# Fitting a minibinder to a basic surface on a ferredoxin-type protein

Arginine and lysine pose a chemical choice: their charged tips can pair with acids, while their long carbon stems can lie against nonpolar groups. Both are plentiful, alongside aromatic and aliphatic residues, at this site on a bacterial 4Fe-4S ferredoxin-type domain-containing protein.

Target sequence: MKTVDRREFIKLAAGVGIGSLTPQPLKVLGSAVEQLIGVGERSKKVEYVPKPVTGARFGMVIDLGKCIGCRRCAYACKRENNVPDTISPPYIMVFETESATGGGGHFPSPEMPGKGTTMFYTKLRKDRWYMPVQCNHCDNAPCVQVCPTGASYKDPDGLVLIDYNKCIGCRYCMTACPYNARRFNWWEPHIPSDRINPLVPIRKHGVVEKCTFCVHRTRRGKFTRCVEACPNKARTFGNLNDPNSEVSKLIESERNFRLKVELNTGPRIWYLTRPKEKRMRWYRPLPPFENLRGIRL

Starting 72-residue minibinder: MLYDNVTKEEYIELLEELEEIYEDTEYFEEMMGFEGKTIEEYVDYLFENKDEEDLFFIEEVAKDYKMIKKKQ

Co-folded model of the target and the binder:
């Protein structure tokens, strides 16, 4: 759908005989035009951000007993979402740690580094634990609460998203996020033209960006790319409002925990601790493309 | 796809460097997804099948390794 230029819209409104000195009729006409051509949806990048899925509450489980630290999830996310090399770290950070829970449900960050924990590993070690960390799409999202323009918002299906046209680049949301899950475009992003995923807009210089739970996919019944890329199937994504979904069953596990729950953010990524003494097996095949269970589209 | 003009020979060299830093060759092969192939056979397979995601993965691992070595 092509958008109507604001200058052209004003000319059209004036053409219907409304006096050129009355600002309020232009606002009313603008609203009516937005309804007729769907302009009200332009602020959400209509092709990129489908409508919220009715009855859904999206969430994820990451089984730390299955994570091998390969970072395939981070790189697949980077490739899928047109994340430029100037954004570092990527949306998904993977930590190596000596602790199965990263210190009892806390993970290292620049503010609270844990003993024996690092993002800067080059060796994959079987005697270490690995924890991917990303946006938790929080139920009580501090990043949304602090956003001065409403660019950061939470939709009914649980996704926390950014309307980049409203983002002023203040980075308040980056300070507010306890998971360090938001990135800022300090430079004009560059993605080689043959690498661009056309389903995802490239963000501009001066805006914040983040994991969307692959909104362009998951609202269309597909998995996130981080789920599909995991060679050990450590990641389960689905509808928490469907008690029969695999994600809902996994959060009932006694091994479950969430990061920084004491901050009352309501994180919607659960982790499972590693079962004692289970040897990991690595499988190369990616999960087949499947529709998400319990989502009516 | 790509990071402009990366050749098969360059991917082979990257994988050979990465293999040297891993403690367990079988683990490396399983993690990279080429068990049962030589590095050259694997790169040939990726090019023949235009597996841009795995080529991208190789490049990103190599970038991370080089960045981390600079900090040491």
């Amino acid at each position: 759908m092509k958008t109507v230029d604001r200058r052209e819209f004003i000319k059209l409104a004036a053409g219907v005989g409304i006096g050129s000195l009355t600002p309020q009729p232009l606002k009313v006409l603008g609203s009516a035009v937005e309804q007729l051509i769907g302009v009200g949806e332009r602020s959400k990048k209509v092709e990129y951000v489908p409508k919220p899925v009715t009855g859904a509450r999206f969430g994820m489980v990451i089984d730390l007993g299955k994570c091998i630290g390969c970072r395939r999830c981070a790189y697949a996310c980077k490739r899928e979402n047109n994340v430029p090399d100037t954004i570092s770290p990527p949306y998904i950070m993977v930590f190596e740690t000596e602790s199965a829970t990263g210190g009892g449900g806390h993970f290292p960050s620049p503010e609270m580094p844990g003993k024996g924990t690092t993002m800067f590993y080059t060796k994959l070690r079987k005697d270490r634990w690995y924890m991917p960390v990303q946006c938790n799409h929080c139920d009580n999202a501090p990043c949304v609460q602090v956003c001065p323009t409403g660019a950061s918002y939470k939709d009914p299906d649980g996704l926390v998203l950014i309307d980049y046209n409203k983002c002023i680049g203040c980075r308040y949301c980056m300070t507010a996020c306890p998971y360090n899950a938001r990135r800022f475009n300090w430079w004009e992003p560059h993605i080689p033209s043959d690498r661009i995923n056309p389903l995802v807009p490239i963000r501009k210089h001066g805006v914040v960006e983040k994991c969307t739970f692959c909104v362009h996919r998951t609202r269309r019944g597909k998995f996130t790319r981080c789920v599909e890329a995991c060679p050990n199937k450590a990641r389960t994504f689905g509808n928490l409002n469907d008690p029969n979904s695999e994600v809902s069953k996994l959060i009932e596990s006694e091994r479950n925990f969430r990061l920084k729950v004491e901050l009352n953010t309501g994180p919607r990524i659960w982790y499972l601790t590693r079962p004692k003494e289970k040897r990991m097996r690595w499988y190369r095949p990616l999960p087949p493309f499947e529709n998400l269970r319990g989502i009516r589209l | 796809m790509l990071y402009d003009n990366v050749t098969k020979e360059e991917y082979i060299e990257l994988l050979e460097e990465l293999e040297e830093i891993y403690e367990d060759t079988e683990y490396f092969e399983e993690m990279m997804g080429f068990e049962g192939k030589t590095i050259e056979e694997y790169v040939d397979y990726l090019f023949e099948n235009k597996d841009e995601e795995d080529l991208f993965f190789i490049e990103e691992v190599a970038k991370d390794y080089k960045m981390i070595k600079k900090k040491q």

Every effect on binding described here comes from computation rather than experiment, as does every structure. Each step makes several substitutions in the binder and is compared with the parent, the best design so far.

## Helix 4 and the basic patch around target Y75

Step 1. What follows from I21→L, F56→D and E60→F? Binder I21 only grazes the target, F56 lies against target Y75, K78, R79 and R195, and E60 touches target Y75 and forms a salt bridge with K78.

Result: The variant ranks far worse and has no reliable pose. Losing the ring at 56 is a plausible cause, since aspartate suits the local charge but covers much less surface.

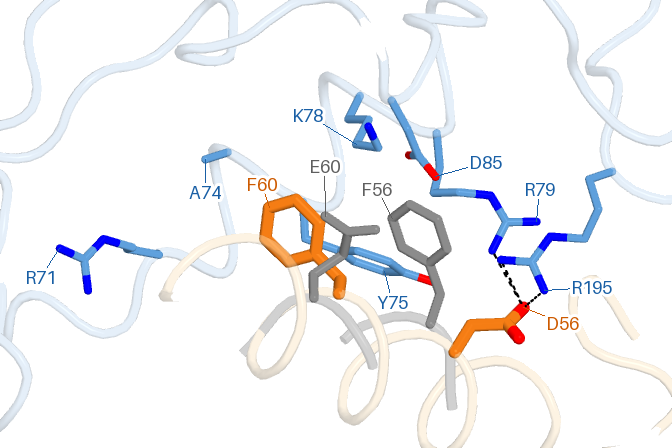
F56→D and E60→F near target Y75, K78, R79 and R195, with old side chains gray, new ones orange and target residues blue. Throughout, dashed lines are the polar contacts of just the one model drawn; some don't hold up in repeat predictions, and the text doesn't count them.

Step 2. How do M32→G, E52→L and D54→I fare? Binder M32 makes a backbone hydrogen bond to target R72, E52 pairs with target R79, and D54 with target R72 and R284.

Result: Computed binding goes down sharply, and the binder's placement is uncertain. Two acids leave a basic surface while glycine may loosen helix 2, but these effects cannot be separated.

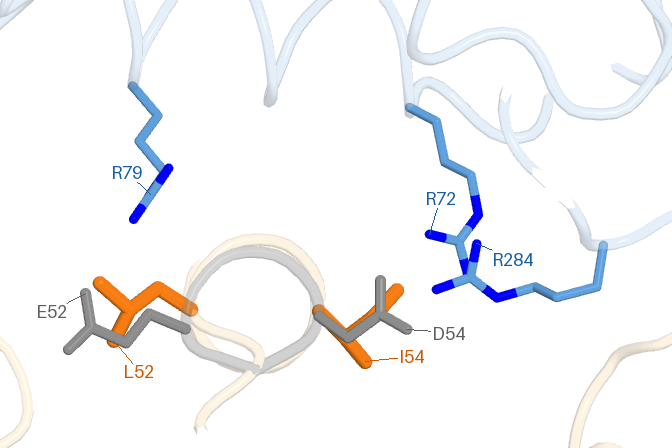
E52→L and D54→I, overlaid on the parent's pose, near target R72, R79 and R284.

Step 3. What about D24→Y, E35→D and E60→W? The binder's loop residues D24 and E35 just brush target K126 and R284, respectively, while E60 sits against target Y75 and K78.

Result: Predicted affinity is much lower, with no dependable structure to inspect. Both variants with an aromatic residue at 60 have lost, suggesting that a large ring fits poorly there.

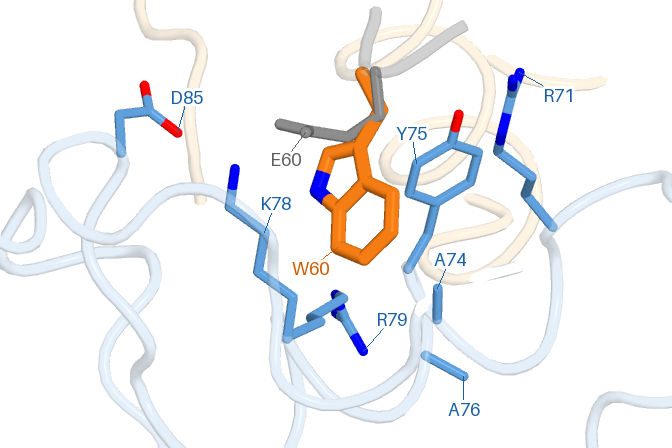
E60→W, overlaid on the parent's pose, beside target Y75, K78 and D85.

Step 4. What happens with Y27→R, E35→S, D54→I and F57→L? Binder Y27 rests on target L124, K126 and W282, and F57 on target R72 and Y75. Binder D54 pairs with two arginines, and E35 is peripheral.

Result: This design ranks worse and cannot be placed with confidence. It may suffer from losing two packing rings, or from bringing a positive charge near target K126.

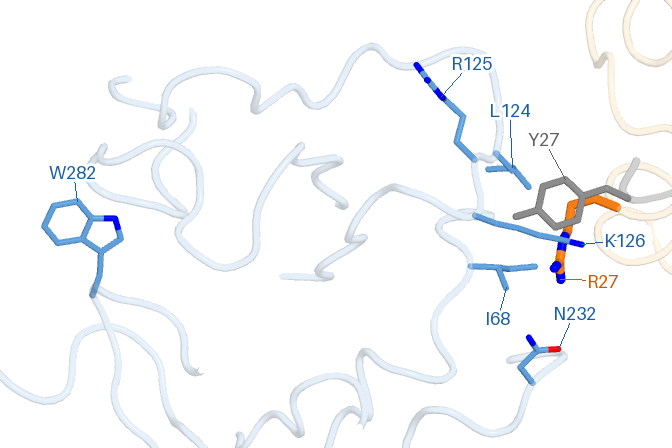
Y27→R among target L124, R125, K126 and W282.

Step 5. Where do Y3→Q, I21→V, F57→Q and D64→T lead? Binder Y3 touches target R195, and I21 makes little contact. Binder F57 and D64 both lie against target Y75, with D64 also hydrogen-bonding to it.

Result: Predicted affinity decreases greatly, and no clear pose emerges. Changing two partners of target Y75 at once may weaken the center of the interface.

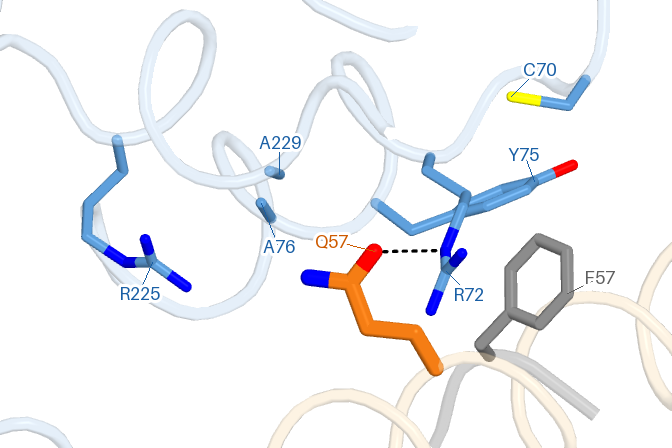
F57→Q near target R72, Y75 and R225.

Step 6. What is the effect of E30→I, E52→Q, E53→R and F56→N? Binder E30 touches target W282, E52 and E53 pair with target R79 and R225, respectively, and F56 covers target Y75 and its basic neighbors.

Result: The set is computed to be strongly unfavorable, leaving the pose unresolved. Arginine at 53 could repel target R225, and asparagine is probably too small and polar to replace the ring at 56.

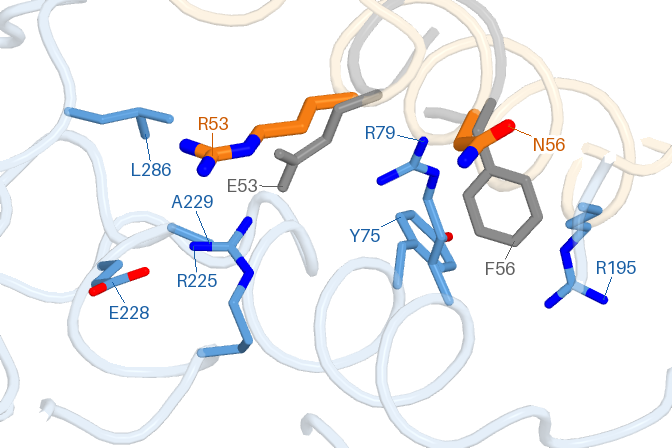
E53→R and F56→N, overlaid on the parent's pose, near target Y75, R79, R195 and R225.

Step 7. How does the binder respond to E53→D, F56→L and E60→P? Its E53 pairs with target R225, while F56 and E60 share target Y75 and K78.

Result: Computed binding goes down steeply, with no trustworthy pose. Proline lacks the backbone NH that a helix needs and may distort helix 4, though losing the flat ring at 56 could also matter.

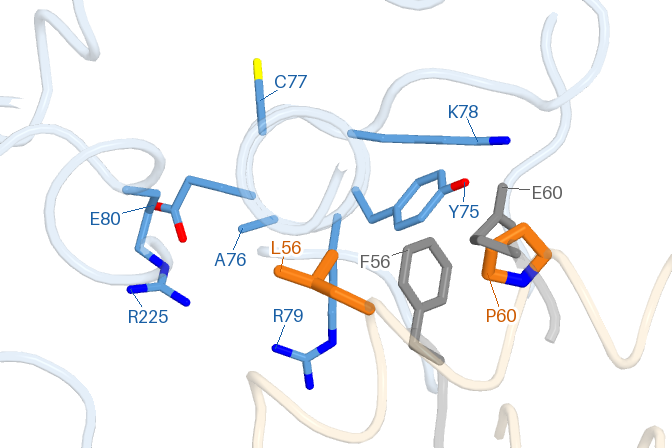
E60→P and F56→L, overlaid on the parent's pose, beside target Y75, K78 and R79.

## Helices 2 and 4 around target R72

Step 8. What comes of D24→K, M32→F, E35→D and E60→Q? Binder D24 and E35 scarcely reach the target, and M32 makes a backbone hydrogen bond to target R72. Binder E60 pairs with target K78 but also lies near the acidic target D85.

Result: Predicted affinity increases, and this design becomes the parent. Binder Q60 keeps the packing and hydrogen-bonds to target K78, F32 keeps the backbone bond, and K24 and D35 make no lasting contact. In the shifted pose, binder Y22 bonds to the backbone of target T122, and E26 pairs with target K126. A neutral amide at 60 may help by engaging target K78 without repelling D85, although it is not tested alone.

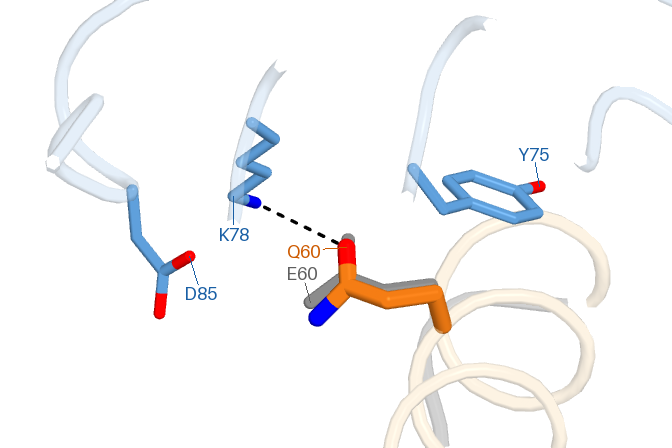
E60→Q with target Y75, K78 and D85.

Step 9. What do M31→A, Y42→W and E53→K do? Binder M31 leans on target L124 and makes a backbone hydrogen bond to R72. Binder Y42 skims target R72, and E53 pairs with target R225.

Result: The variant ranks far below its parent and lacks a convincing pose. Lysine, like arginine earlier, would face target R225 with a like charge, and alanine probably gives up methionine's packing.

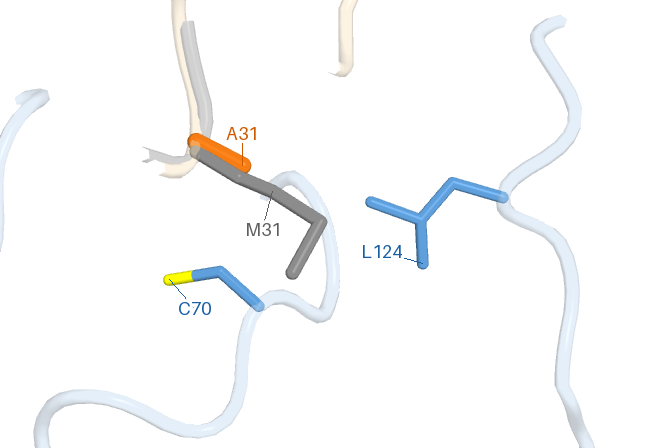
M31→A, overlaid on the parent's pose, near target C70 and L124.

Step 10. How do E30→L, E53→D and D54→L compare with the parent? Binder E30 now has no persistent contact, while E53 and D54 form salt bridges with target R225 and R72, respectively.

Result: Computed binding goes up, and all three substitutions carry forward. Binder L30 nestles against target I68, P231 and N232, D53 pairs with both target R79 and R225, and L54 lies along target R72. The pose moves: binder Q72 gains a hydrogen bond to the backbone of target F120, while binder Y22 and F32 lose theirs. The added nonpolar packing and extra charge pair plausibly outweigh these losses. E53→D also appears in step 7, a reminder that a losing set says little about each member.

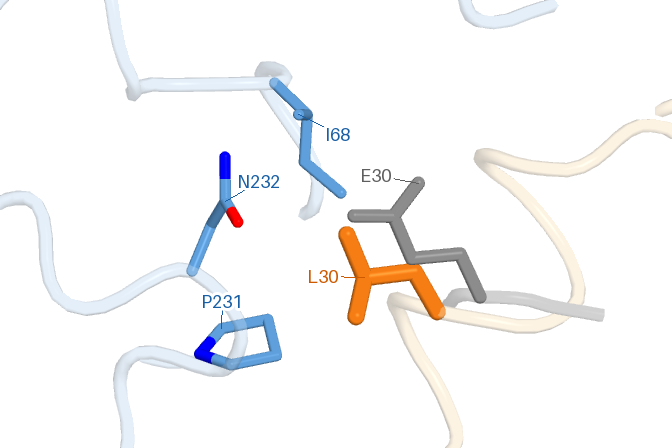
E30→L with target I68, P231 and N232.

Step 11. What follows from Y22→F, M31→F and F56→N? Binder Y22 contacts target T122 and L124, M31 contacts target C70, R72 and L124, and F56 still covers target Y75, K78, R79 and R195.

Result: Predicted affinity is far lower, and the new contacts cannot be assigned. Every set replacing F56 has lost, which casts suspicion on that substitution, though a rigid ring at 31 may also fit less well than flexible methionine.

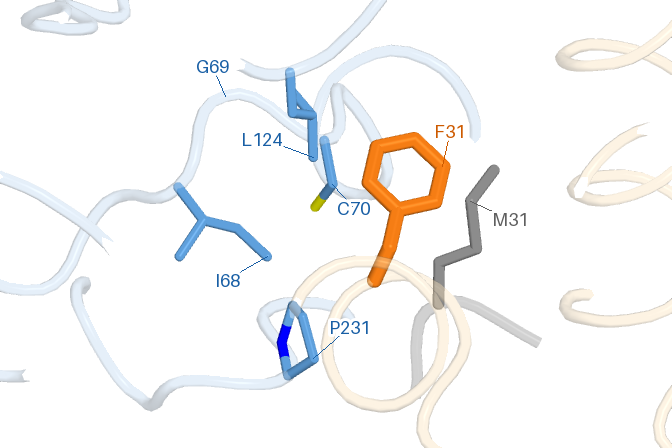
M31→F near target I68, C70, L124 and P231.

## The target loop from F120 to K126 and its surroundings

Step 12. What happens with E26→I, E52→Q, E59→H and D64→W? The first three binder acids pair with target K126, R79 and R195, respectively, and D64 hydrogen-bonds to target Y75.

Result: These substitutions are computed to be highly unfavorable, and the complex is too uncertain to read. Removing four acids probably erodes attraction to the basic site, and tryptophan may crowd target Y75.

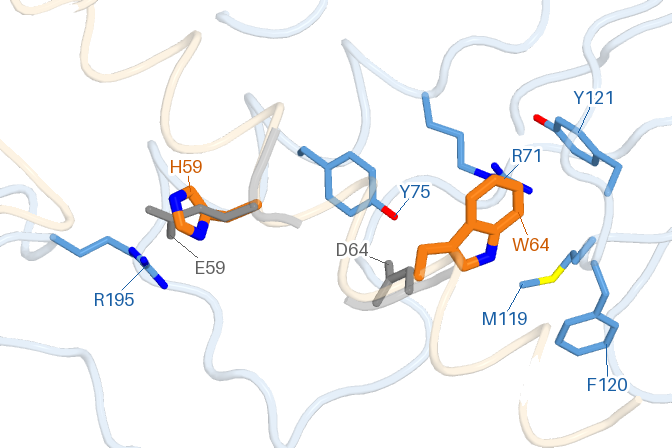
D64→W and E59→H, overlaid on the parent's pose, near target Y75, F120, Y121 and R195.

Step 13. What about V6→L, Y65→V and M67→L? Binder Y65 rests on target T122, while V6 and M67 have no consistent partner in the parent's pose.

Result: The design ranks better and becomes the parent. Binder V65 still touches target T122, and L6 and L67 remain without steady contacts. The pose shifts, bringing binder Y3 against target R195, but the contacts do not clearly explain the gain.

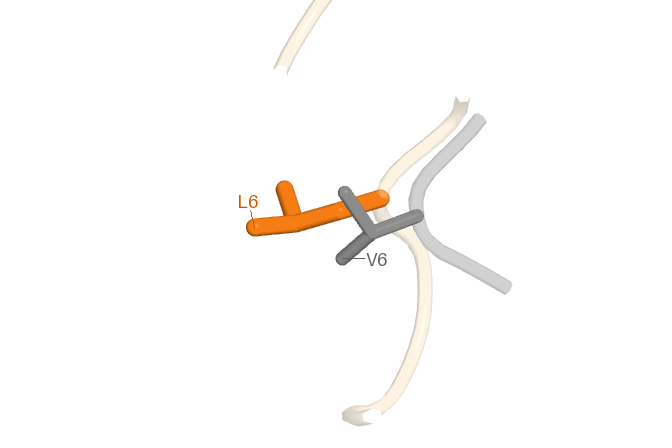
V6→L, with no target residue close enough to be drawn.

Step 14. Where do I21→V, Y22→E, L54→D and I68→V lead? Binder I21 touches target T122, Y22 touches target T122 and L124, and L54 lies on target R72. The binder's I68 spans target F120, Y121 and T122.

Result: Predicted affinity decreases sharply, so the parent stays. In a shifted pose, binder V21 keeps target T122, E22 contacts target K123 and L124 and bonds to the latter's backbone, and D54 regains its salt bridge with target R72. However, binder V68 loses target Y121, and Y27 loses target R125. The new polar bonds seem not to repay the reduced nonpolar packing.

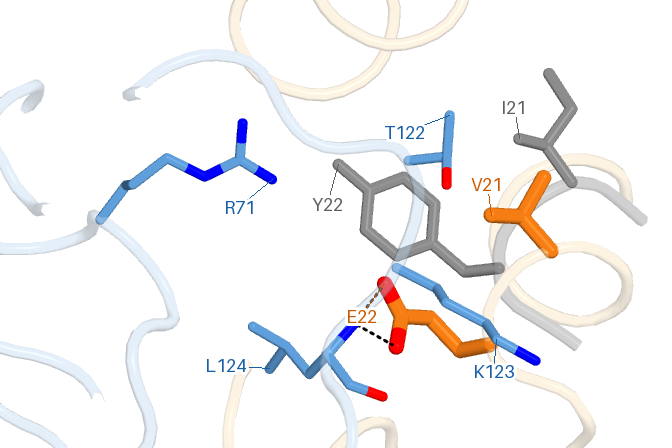
Y22→E and I21→V beside target T122, K123 and L124.

## The whole interface

The best design comes from step 13 and ranks far better than the start, with a confidently predicted interface. It combines the substitutions of steps 8, 10 and 13.

Final sequence: MLYDNLTKEEYIELLEELEEIYEKTEYFELMFGFDGKTIEEYVDYLFENKDEDLLFFIEQVAKDVKLIKKKQ

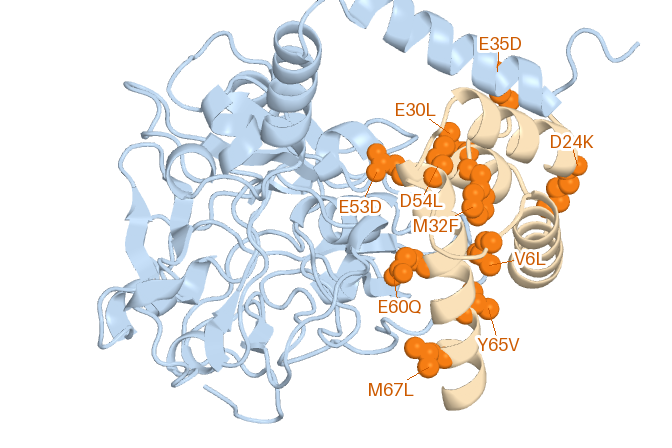
The final complex, with the target pale blue, the binder pale orange and side chains that differ from the start as orange spheres.

What does this target want from a binder? Because substitutions always come in groups, preferences at single positions are inferences. The predictions favor a helix wrapped around target Y75, with phenylalanines at binder positions 56 and 57, valine at 61, a hydrogen-bonding aspartate at 64 and a neutral amide at 60. Around this core, they favor acids at binder 26, 52, 53 and 59 to meet target K126, R79, R225 and R195. Not every arginine needs an acid, since the best design meets target R72 with leucine at 54.

Along the target's loops, the predictions favor nonpolar or aromatic cover from binder I21, Y22, Y27, L30, M31 and I68, with valine sufficient at 65. They disfavor combinations that remove the central rings, put a positive charge at 53, place an aromatic residue or proline at 60, strip away several salt bridges, or thin the packing against target F120 through L124.